A minibinder against an HxlR-family transcriptional regulator

The surface covered by the binder comprised a helix, the loop leading into it, part of a neighbouring helix and a set of nearby strands on an HxlR-family transcriptional regulator from Actinomycetota. The binder was a helical chain of 64 residues.

Target sequence: MLNRTYDGQVCSIARTLEVLGERWTLLIVRDAMLGLRRFDEFQHSLGVARNVLTDRLKRLVEAGVLERVEYQQRPPRFEYRLTAVGLELCTPVVGLMHWGDRHRSGPDGLPRLTRHRECGGQLHAELVCEQCGETVSGTELELPPGPGLRTDPLPAG

Starting binder: GLDSDEMYNLSWEFNTRLEAAGDPEIKAELDALDDNYQNMTEAEYDREFMKIYDKLMRRIRARQ

The predicted pose of the binder on its target:
């Protein structure tokens, strides 16, 4: 019995981790957001074995985060481009990057910066209330049950 | 030999066939190769990869 919980809840984060939760996968998404598109670019950036990178790229394509686009037929050659679905991951990835910057940085400074292309300004991610417009801290967050919540225990195998 | 793009395409095919076949021994051999990647030249990696690929293909053919 793998990856089952007894709490009976359908968890959107757990579903997301089925796509993004393996080693290297979020770094591939980050690199795609930076404009890397070709297999050799990802491999140079990450230094991973060909078959590991192939597996991760294939899973991201199957999940609809990337699309695999043929740009040459003979021999066949491919680029990997973020889809509209994949671009929605920009905000959470920047949020994770900045959390890591604050709490997991080494002594040599930030490994990578995030800037607004047009004005050069620094970026960050925030929780914003849709009703009042205020930035919300984690201590002010509530997670009540939604209509999709299933509270029964998961079936035994 | 195959060029880099041909090897990338072969890796995609291999991944697809291995997943469909469900061969834990081949999977373990591939994982061990990939764990040693940083200690290998590209030519060494490709040679070992091709041995594992050929083994998988022989097992698939033997099941048909």
């Amino acid at each position: 019995m793998l990856n089952r919980t007894y709490d009976g809840q359908v968890c959107s984060i757990a579903r997301t981790l089925e796509v993004l939760g393996e080693r290297w996968t979020l770094l591939i998404v980050r690199d795609a957001m930076l404009g890397l598109r070709r297999f050799d670019e990802f491999q140079h950036s990450l230094g991973v074995a060909r078959n590991v990178l192939t597996d991760r790229l294939k899973r991201l394509v199957e999940a609809g985060v990337l699309e695999r686009v043929e740009y040459q037929q003979r021999p066949p050659r491919f680029e990997y481009r973020l889809t509209a679905v994949g671009l929605e991951l920009c905000t959470p990835v920047v949020g994770l990057m900045h959390w890591g910057d604050r709490h997991r940085s080494g002594p040599d400074g930030l490994p990578r910066l995030t800037r607004h292309r047009e004005c050069g300004g620094q970026l960050h991610a925030e929780l914003v209330c849709e009703q009042c417009g205020e930035t919300v801290s984690g201590t002010e967050l509530e997670l009540p049950p939604g209509p999709g919540l299933r509270t029964d225990p998961l079936p035994a195998g | 030999g195959l060029d880099s793009d041909e090897m990338y395409n072969l890796s995609w095919e291999f991944n697809t066939r291995l997943e469909a076949a469900g061969d834990p021994e081949i999977k373990a051999e591939l994982d061990a190769l990939d764990d040693n990647y940083q200690n290998m030249t590209e030519a060494e990696y490709d040679r070992e990869f091709m041995k594992i690929y050929d083994k998988l293909m022989r097992r698939i053919r033997a099941r048909q």

The target's R50, N51, T54 and K58 lined the main helix, G47 to A49 formed the loop, and R68, R77 and Y80 lay on the strands. The binder's first helix faced the main helix and strands, while its other two helices gathered around the loop, R50 and N51. All structures and effects were computed, by comparing predicted complexes, and none was measured. Each step introduced substitutions into the template, the best binder up to that point, and was compared with it.

Step 1, D5→F/S11→Y, left predicted binding about the same. In the binder's first helix, F5 still lay against target R77 but could not keep the aspartate's salt bridge. Y11 hydrogen-bonded to target R50 in place of N51, and binder N9 and Y37 found hydrogen bonds to target R68 and Q43. Gains and losses may have cancelled, and the template was retained.

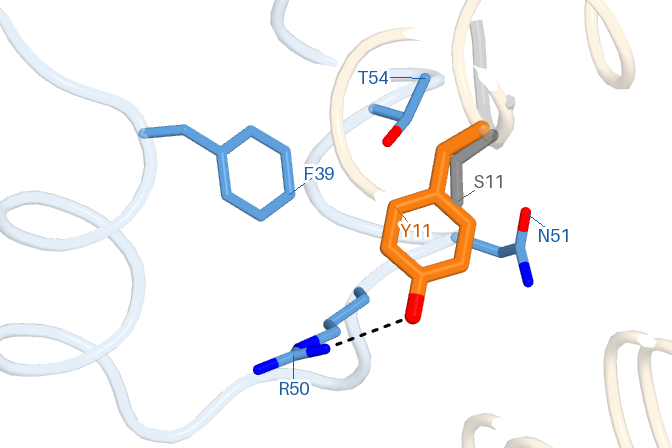
S11→Y near target F39, R50, N51 and T54, with the old side chain gray, the new one orange and target residues blue. Only one of the repeated predictions is pictured each time, with dashes for its possible hydrogen bonds; the text follows the consensus of the predictions, so the two can differ.

In step 2, D34→E/Y45→R was predicted to diminish binding sharply, and the binder could no longer be placed with confidence. D34, in its second helix, had rested against target A49 and V52. Y45, in the third, had covered target A49 and R50 and hydrogen-bonded to N51. An arginine so near R50 might be repelled, although the longer acid could also have been responsible.

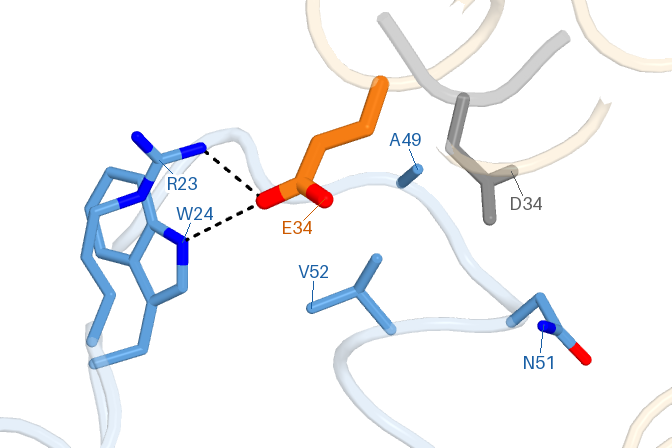
D34→E with target R23, W24, A49, N51 and V52.

Step 3 introduced M7→E/N9→L, with a large predicted loss of binding and no reliable docked arrangement. Binder M7 had leaned on target R50, and N9 had hydrogen-bonded to the backbone of target P76. A leucine side chain cannot make that bond, which offered one possible explanation.

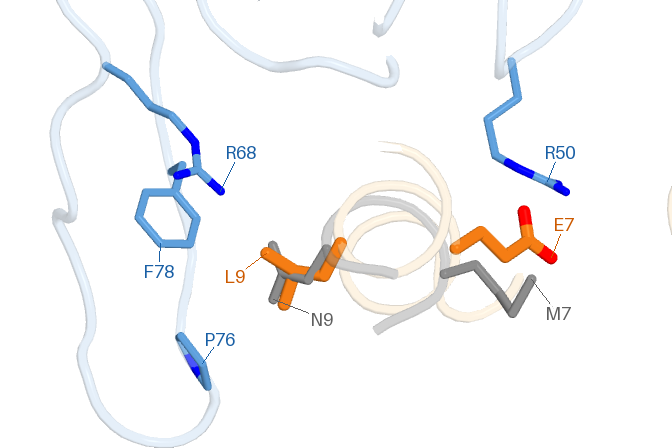
N9→L and M7→E beside target R50, R68, P76 and F78.

S11→N/D34→E, step 4, was predicted to diminish binding greatly, leaving the binder's position uncertain. The small S11 had fitted against target R50 and T54 while hydrogen-bonding to N51, a geometry that asparagine might not reproduce. D34→E was shared with step 2, which cast suspicion on the extra length beside target A49 and V52, but it was never tried alone.

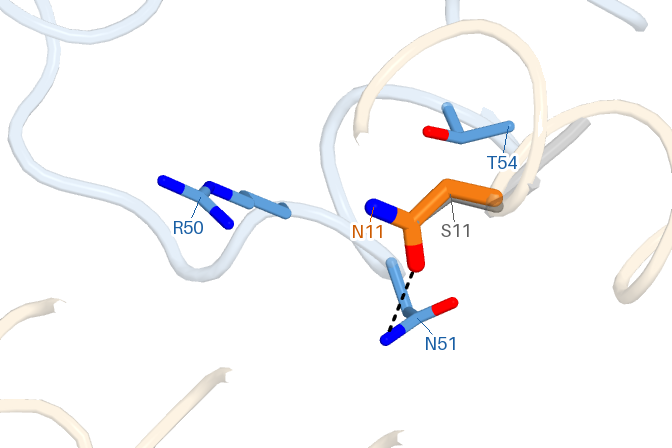
S11→N among target R50, N51 and T54.

With N9→F/D46→Q in step 5, predicted binding fell steeply and no dependable complex emerged. The substitutions removed the groups behind binder N9's hydrogen bond to the target P76 backbone and D46's salt bridge to target R50. These polar links came from different helices, and either might have helped to orient the binder.

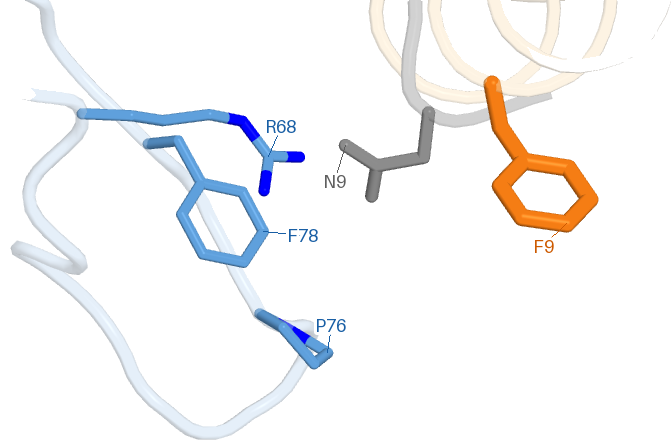
N9→F near target R68, P76 and F78.

Step 6, N15→L/Y37→F, was predicted to boost binding. In the first helix, N15 had hydrogen-bonded to target K58, whereas L15 nestled against T54, D55 and K58. Even polar residues have carbon-rich portions that a leucine can cover. In the second helix, F37 kept the tyrosine's contact with target V48 and A49. The wider reach of L15 was a plausible source of the gain, though its share was not isolated. This design became the template.

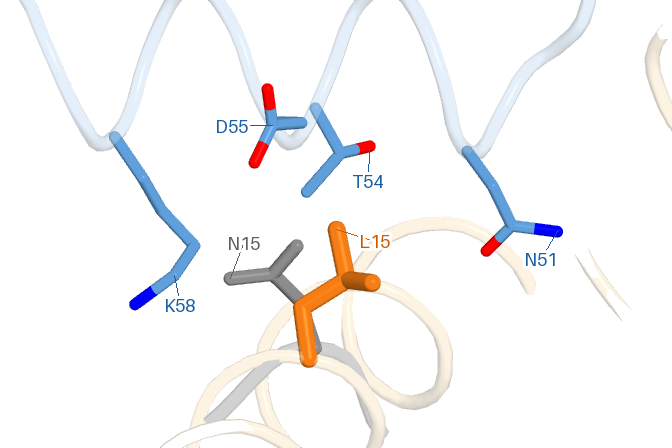
N15→L against target N51, T54, D55 and K58.

For step 7, W12→Y/D46→E, the prediction was diminished binding. Binder W12 had spanned target T54, K58, R68 and Y80, joining helix to strands, but the smaller Y12 reached only K58. E46 kept its charge yet merely grazed target R50, losing the salt bridge. A new bridge from binder D3 to target R77 apparently did not compensate, so both conservative changes were dropped.

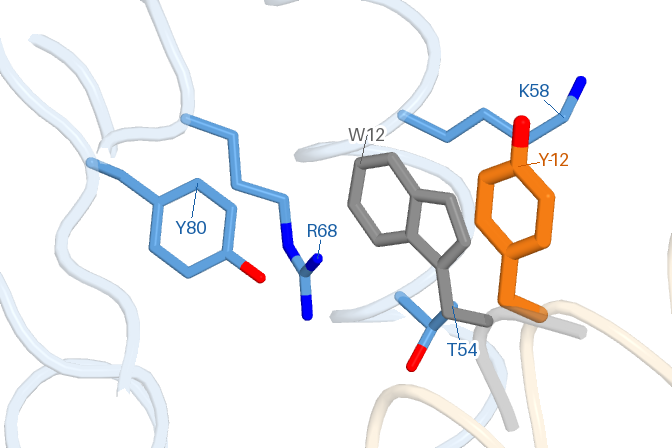
W12→Y with target T54, K58, R68 and Y80.

Step 8 made L15→A/F49→L and was predicted to diminish binding severely, with no trustworthy placement of the binder. Both side chains shrank. Alanine would cover little of the target patch at T54, D55 and K58, and leucine lacked the flat ring that F49, in the third helix, had laid against target N51.

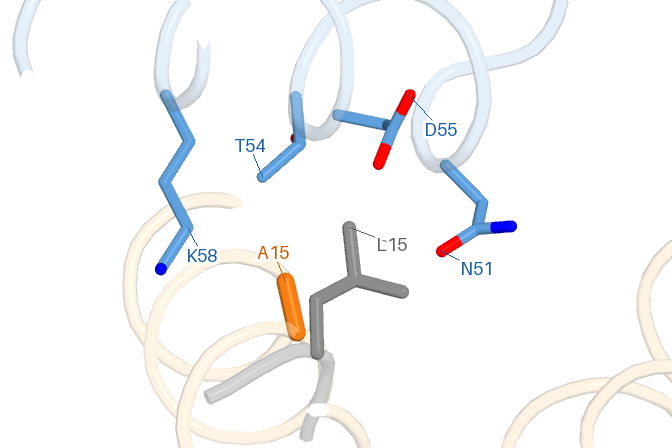
L15→A opposite target N51, T54, D55 and K58.

In step 9, M7→F/Y8→H brought a predicted boost in binding. Binder F7 took over the contact with target R50, whose flat, charged tip suits an aromatic neighbour. H8 stayed against target F39, T54 and Y80, kept the hydrogen bond to Y80 and added one to T54. Binder S11 also bonded to T54 and W12 reached target L57, although T16 lost its bond to target K58. The compact histidine may have let the helix seat better. The pair was carried forward.

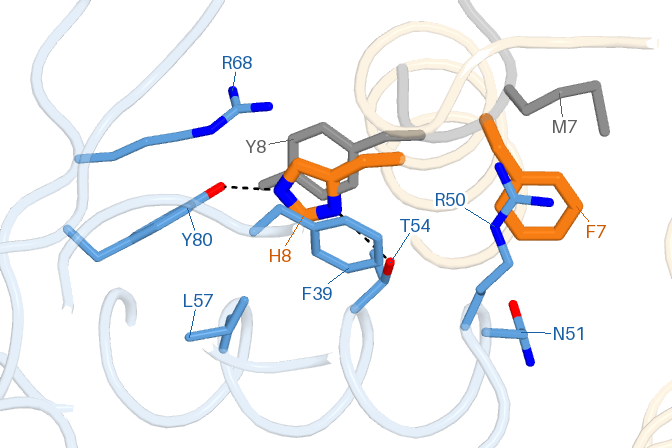
Y8→H and M7→F amid target F39, R50, N51, T54, L57, R68 and Y80.

H8→R/N9→A, step 10, was predicted to diminish binding heavily. Binder R8 still touched target F39 and bonded to Y80, but it lost T54 and brought a positive charge close to target R68. A9 gave up the hydrogen bond to the P76 backbone and made no lasting contact. Every replacement of N9 had now accompanied a large loss, always alongside another substitution.

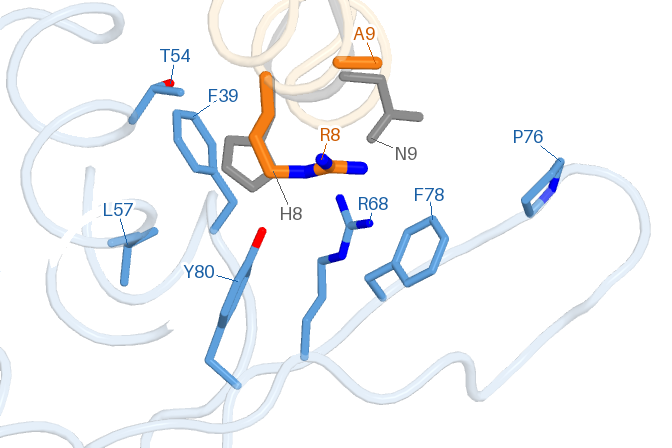
H8→R and N9→A with target F39, T54, L57, R68, P76, F78 and Y80.

Predicted binding diminished in step 11, D3→S/F7→E. In the binder's opening loop, S3 lost the aspartate's salt bridge to target R77 and its backbone hydrogen bond to R50. E7 formed a salt bridge with R50, but binder E42 lost its own. The new acid may simply have displaced an existing partner at the cost of the aromatic ring.

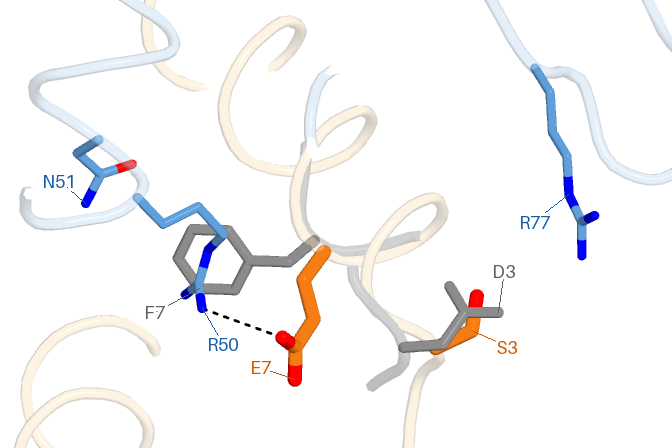
F7→E and D3→S near target R50, N51 and R77.

Step 12, E42→S/Y45→K, produced a large drop in predicted binding. Both sites lay in the third helix. S42 abandoned the salt bridge to target R50, while K45 only brushed A49 and no longer bonded to the N51 backbone. Binder S11 also lost its hydrogen bonds to target N51 and T54. As in step 2, a positive residue had replaced tyrosine near R50, probably a poor match.

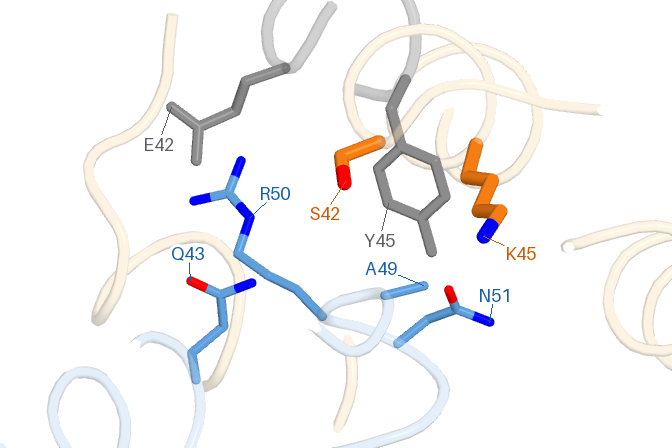
Y45→K and E42→S beside target Q43, A49, R50 and N51.

The substitutions of step 13, F7→I/L15→Y, were predicted to diminish binding substantially. Binder I7 still met target R50, though without a ring. Y15 touched target N51, D55 and K58 but lost the leucine's contact with T54, and binder S11's bond to T54 disappeared too. The tyrosine may have been too bulky to sit close, though these modest shifts did not fully explain so large a loss.

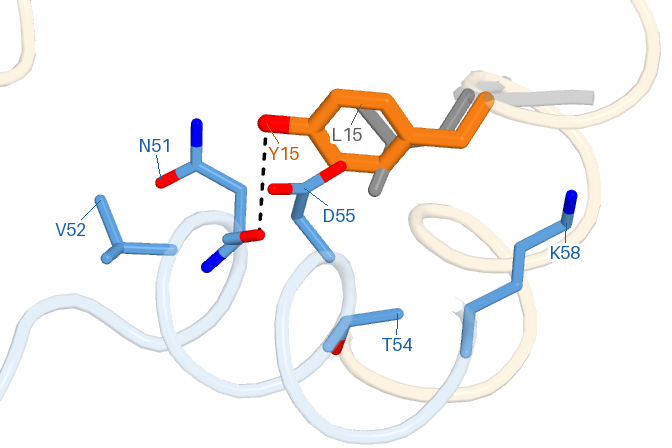
L15→Y with target N51, V52, T54, D55 and K58.

Step 14 tried W12→Q/F37→W and was predicted to diminish binding. Binder W12 had filled a site formed by target T54, L57, K58, V61, R68 and Y80, of which Q12 touched only T54. W37 met the same loop residues as phenylalanine, G47 to A49. Together with step 7, this suggested that position 12 benefited from the breadth of tryptophan.

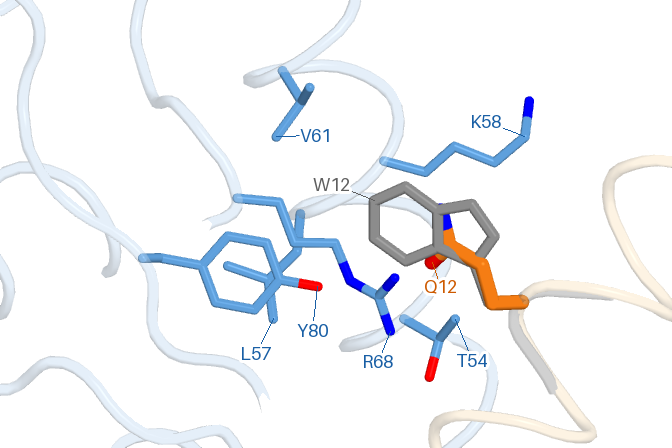
W12→Q facing target T54, L57, K58, V61, R68 and Y80.

In step 15, D3→E/D5→N made little difference to predicted binding. Binder E3 kept the salt bridge to target R77 but lost the backbone bond to R50. N5 exchanged its own bridge to R77 for a hydrogen bond to the P76 backbone. One acid beside R77 seemed sufficient, and the template stayed as it was.

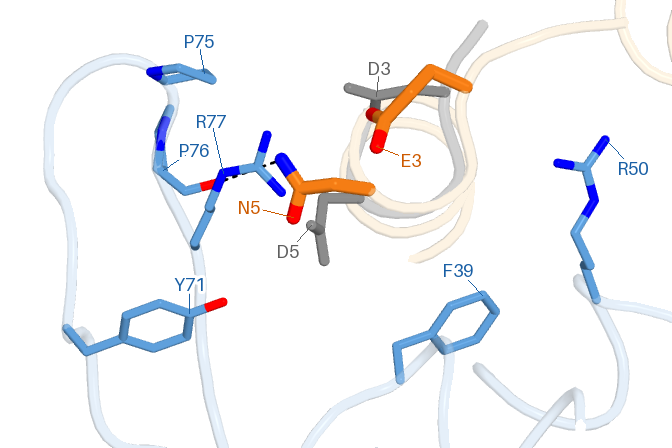
D5→N and D3→E near target F39, R50, Y71, P75, P76 and R77.

H8→R/F37→Y, step 16, was predicted to diminish binding strongly. Binder Y37 kept its loop contacts and added a hydrogen bond to the target G47 backbone. R8 again lost target T54 and approached the like-charged R68. Because N9 was intact this time, and tyrosine at 37 had been present in the starting design, the arginine was the likelier cause.

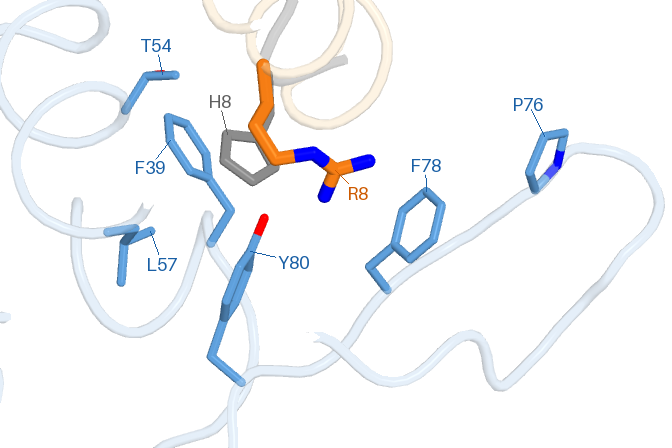
H8→R with target F39, T54, L57, P76, F78 and Y80.

With L30→I/D34→I in step 17, binding was predicted to diminish. In the second helix, I30 scarcely reached target N51, and I34 kept contact with V52 but lost the aspartate's hydrogen bond to N51. Binder S11 lost its bonds to N51 and T54, while Y45 gained one to N51. The branched, nonpolar side chains appeared to suit the target's polar amide less well.

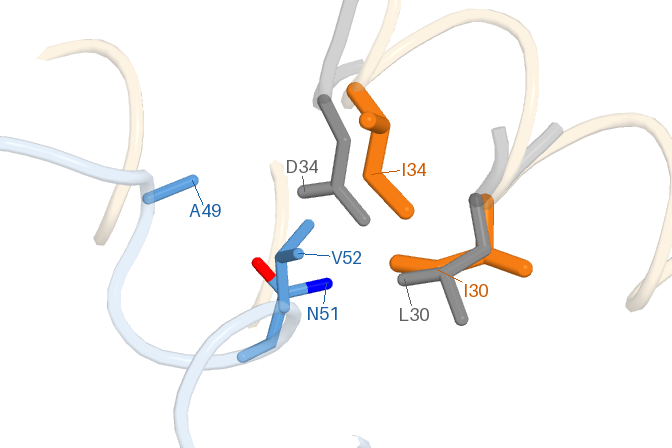
D34→I and L30→I beside target A49, N51 and V52.

Step 18, L30→E/F49→W, was predicted to boost binding. Binder L30 and F49 had simply touched target N51. E30 and W49 each kept that contact and added a hydrogen bond, while D34 relinquished its own. An asparagine amide can donate to a carboxylate and accept from an indole, so the two may have been complementary. Both were kept.

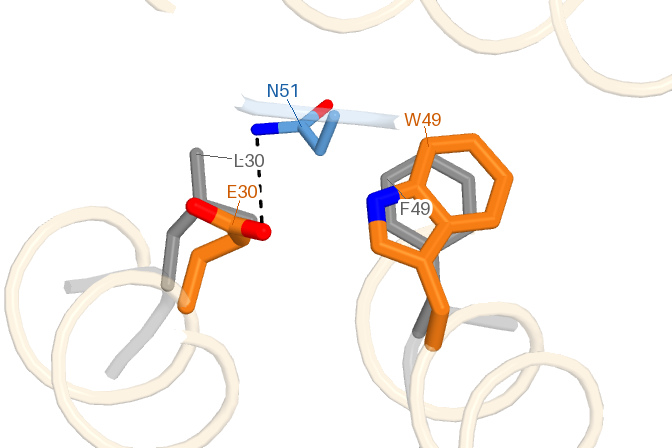
L30→E and F49→W around target N51.

The design from step 18 was the best overall. It carried M7→F/Y8→H/N15→L/L30→E/Y37→F/F49→W, had a confidently modelled interface and was predicted to bind far better than the starting binder.

Final binder: GLDSDEFHNLSWEFLTRLEAAGDPEIKAEEDALDDNFQNMTEAEYDREWMKIYDKLMRRIRARQ

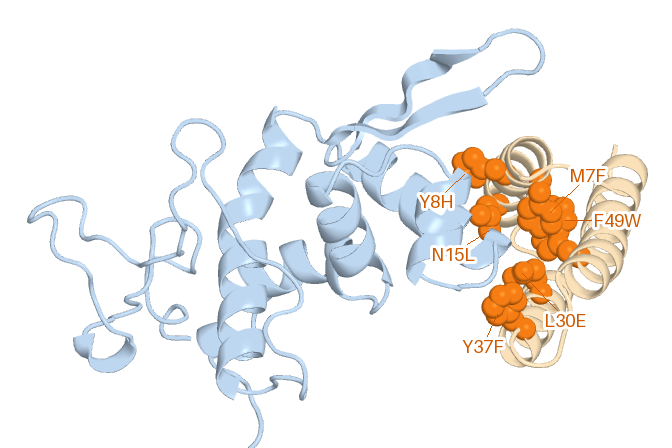
The whole final complex, with the target pale blue, the binder pale orange and side chains that differ from the start as orange spheres.

Since substitutions came in pairs, preferences at single positions remained inferences. Along the binder's first helix, the predictions favored a compact, hydrogen-bonding histidine at 8 for target T54 and Y80, a broad tryptophan at 12 between the target's helix and strands, and a medium-sized leucine at 15 over T54 and D55. They also favored keeping N9 for the P76 backbone and S11 for N51 and T54.

Target R50 was best served by an aromatic ring at binder position 7 and the acids E42 and D46, and target R77 by an acid near the binder's N-terminus. Target N51 favored partners that both covered it and hydrogen-bonded to it, namely E30 and W49, with Y45 holding its backbone. F37 covered the target loop, with the short D34 alongside. The predictions argued against positive charge at binder positions 8 and 45, smaller residues at 12, alanine or tyrosine at 15, glutamate at 34, and nonpolar replacements for N9.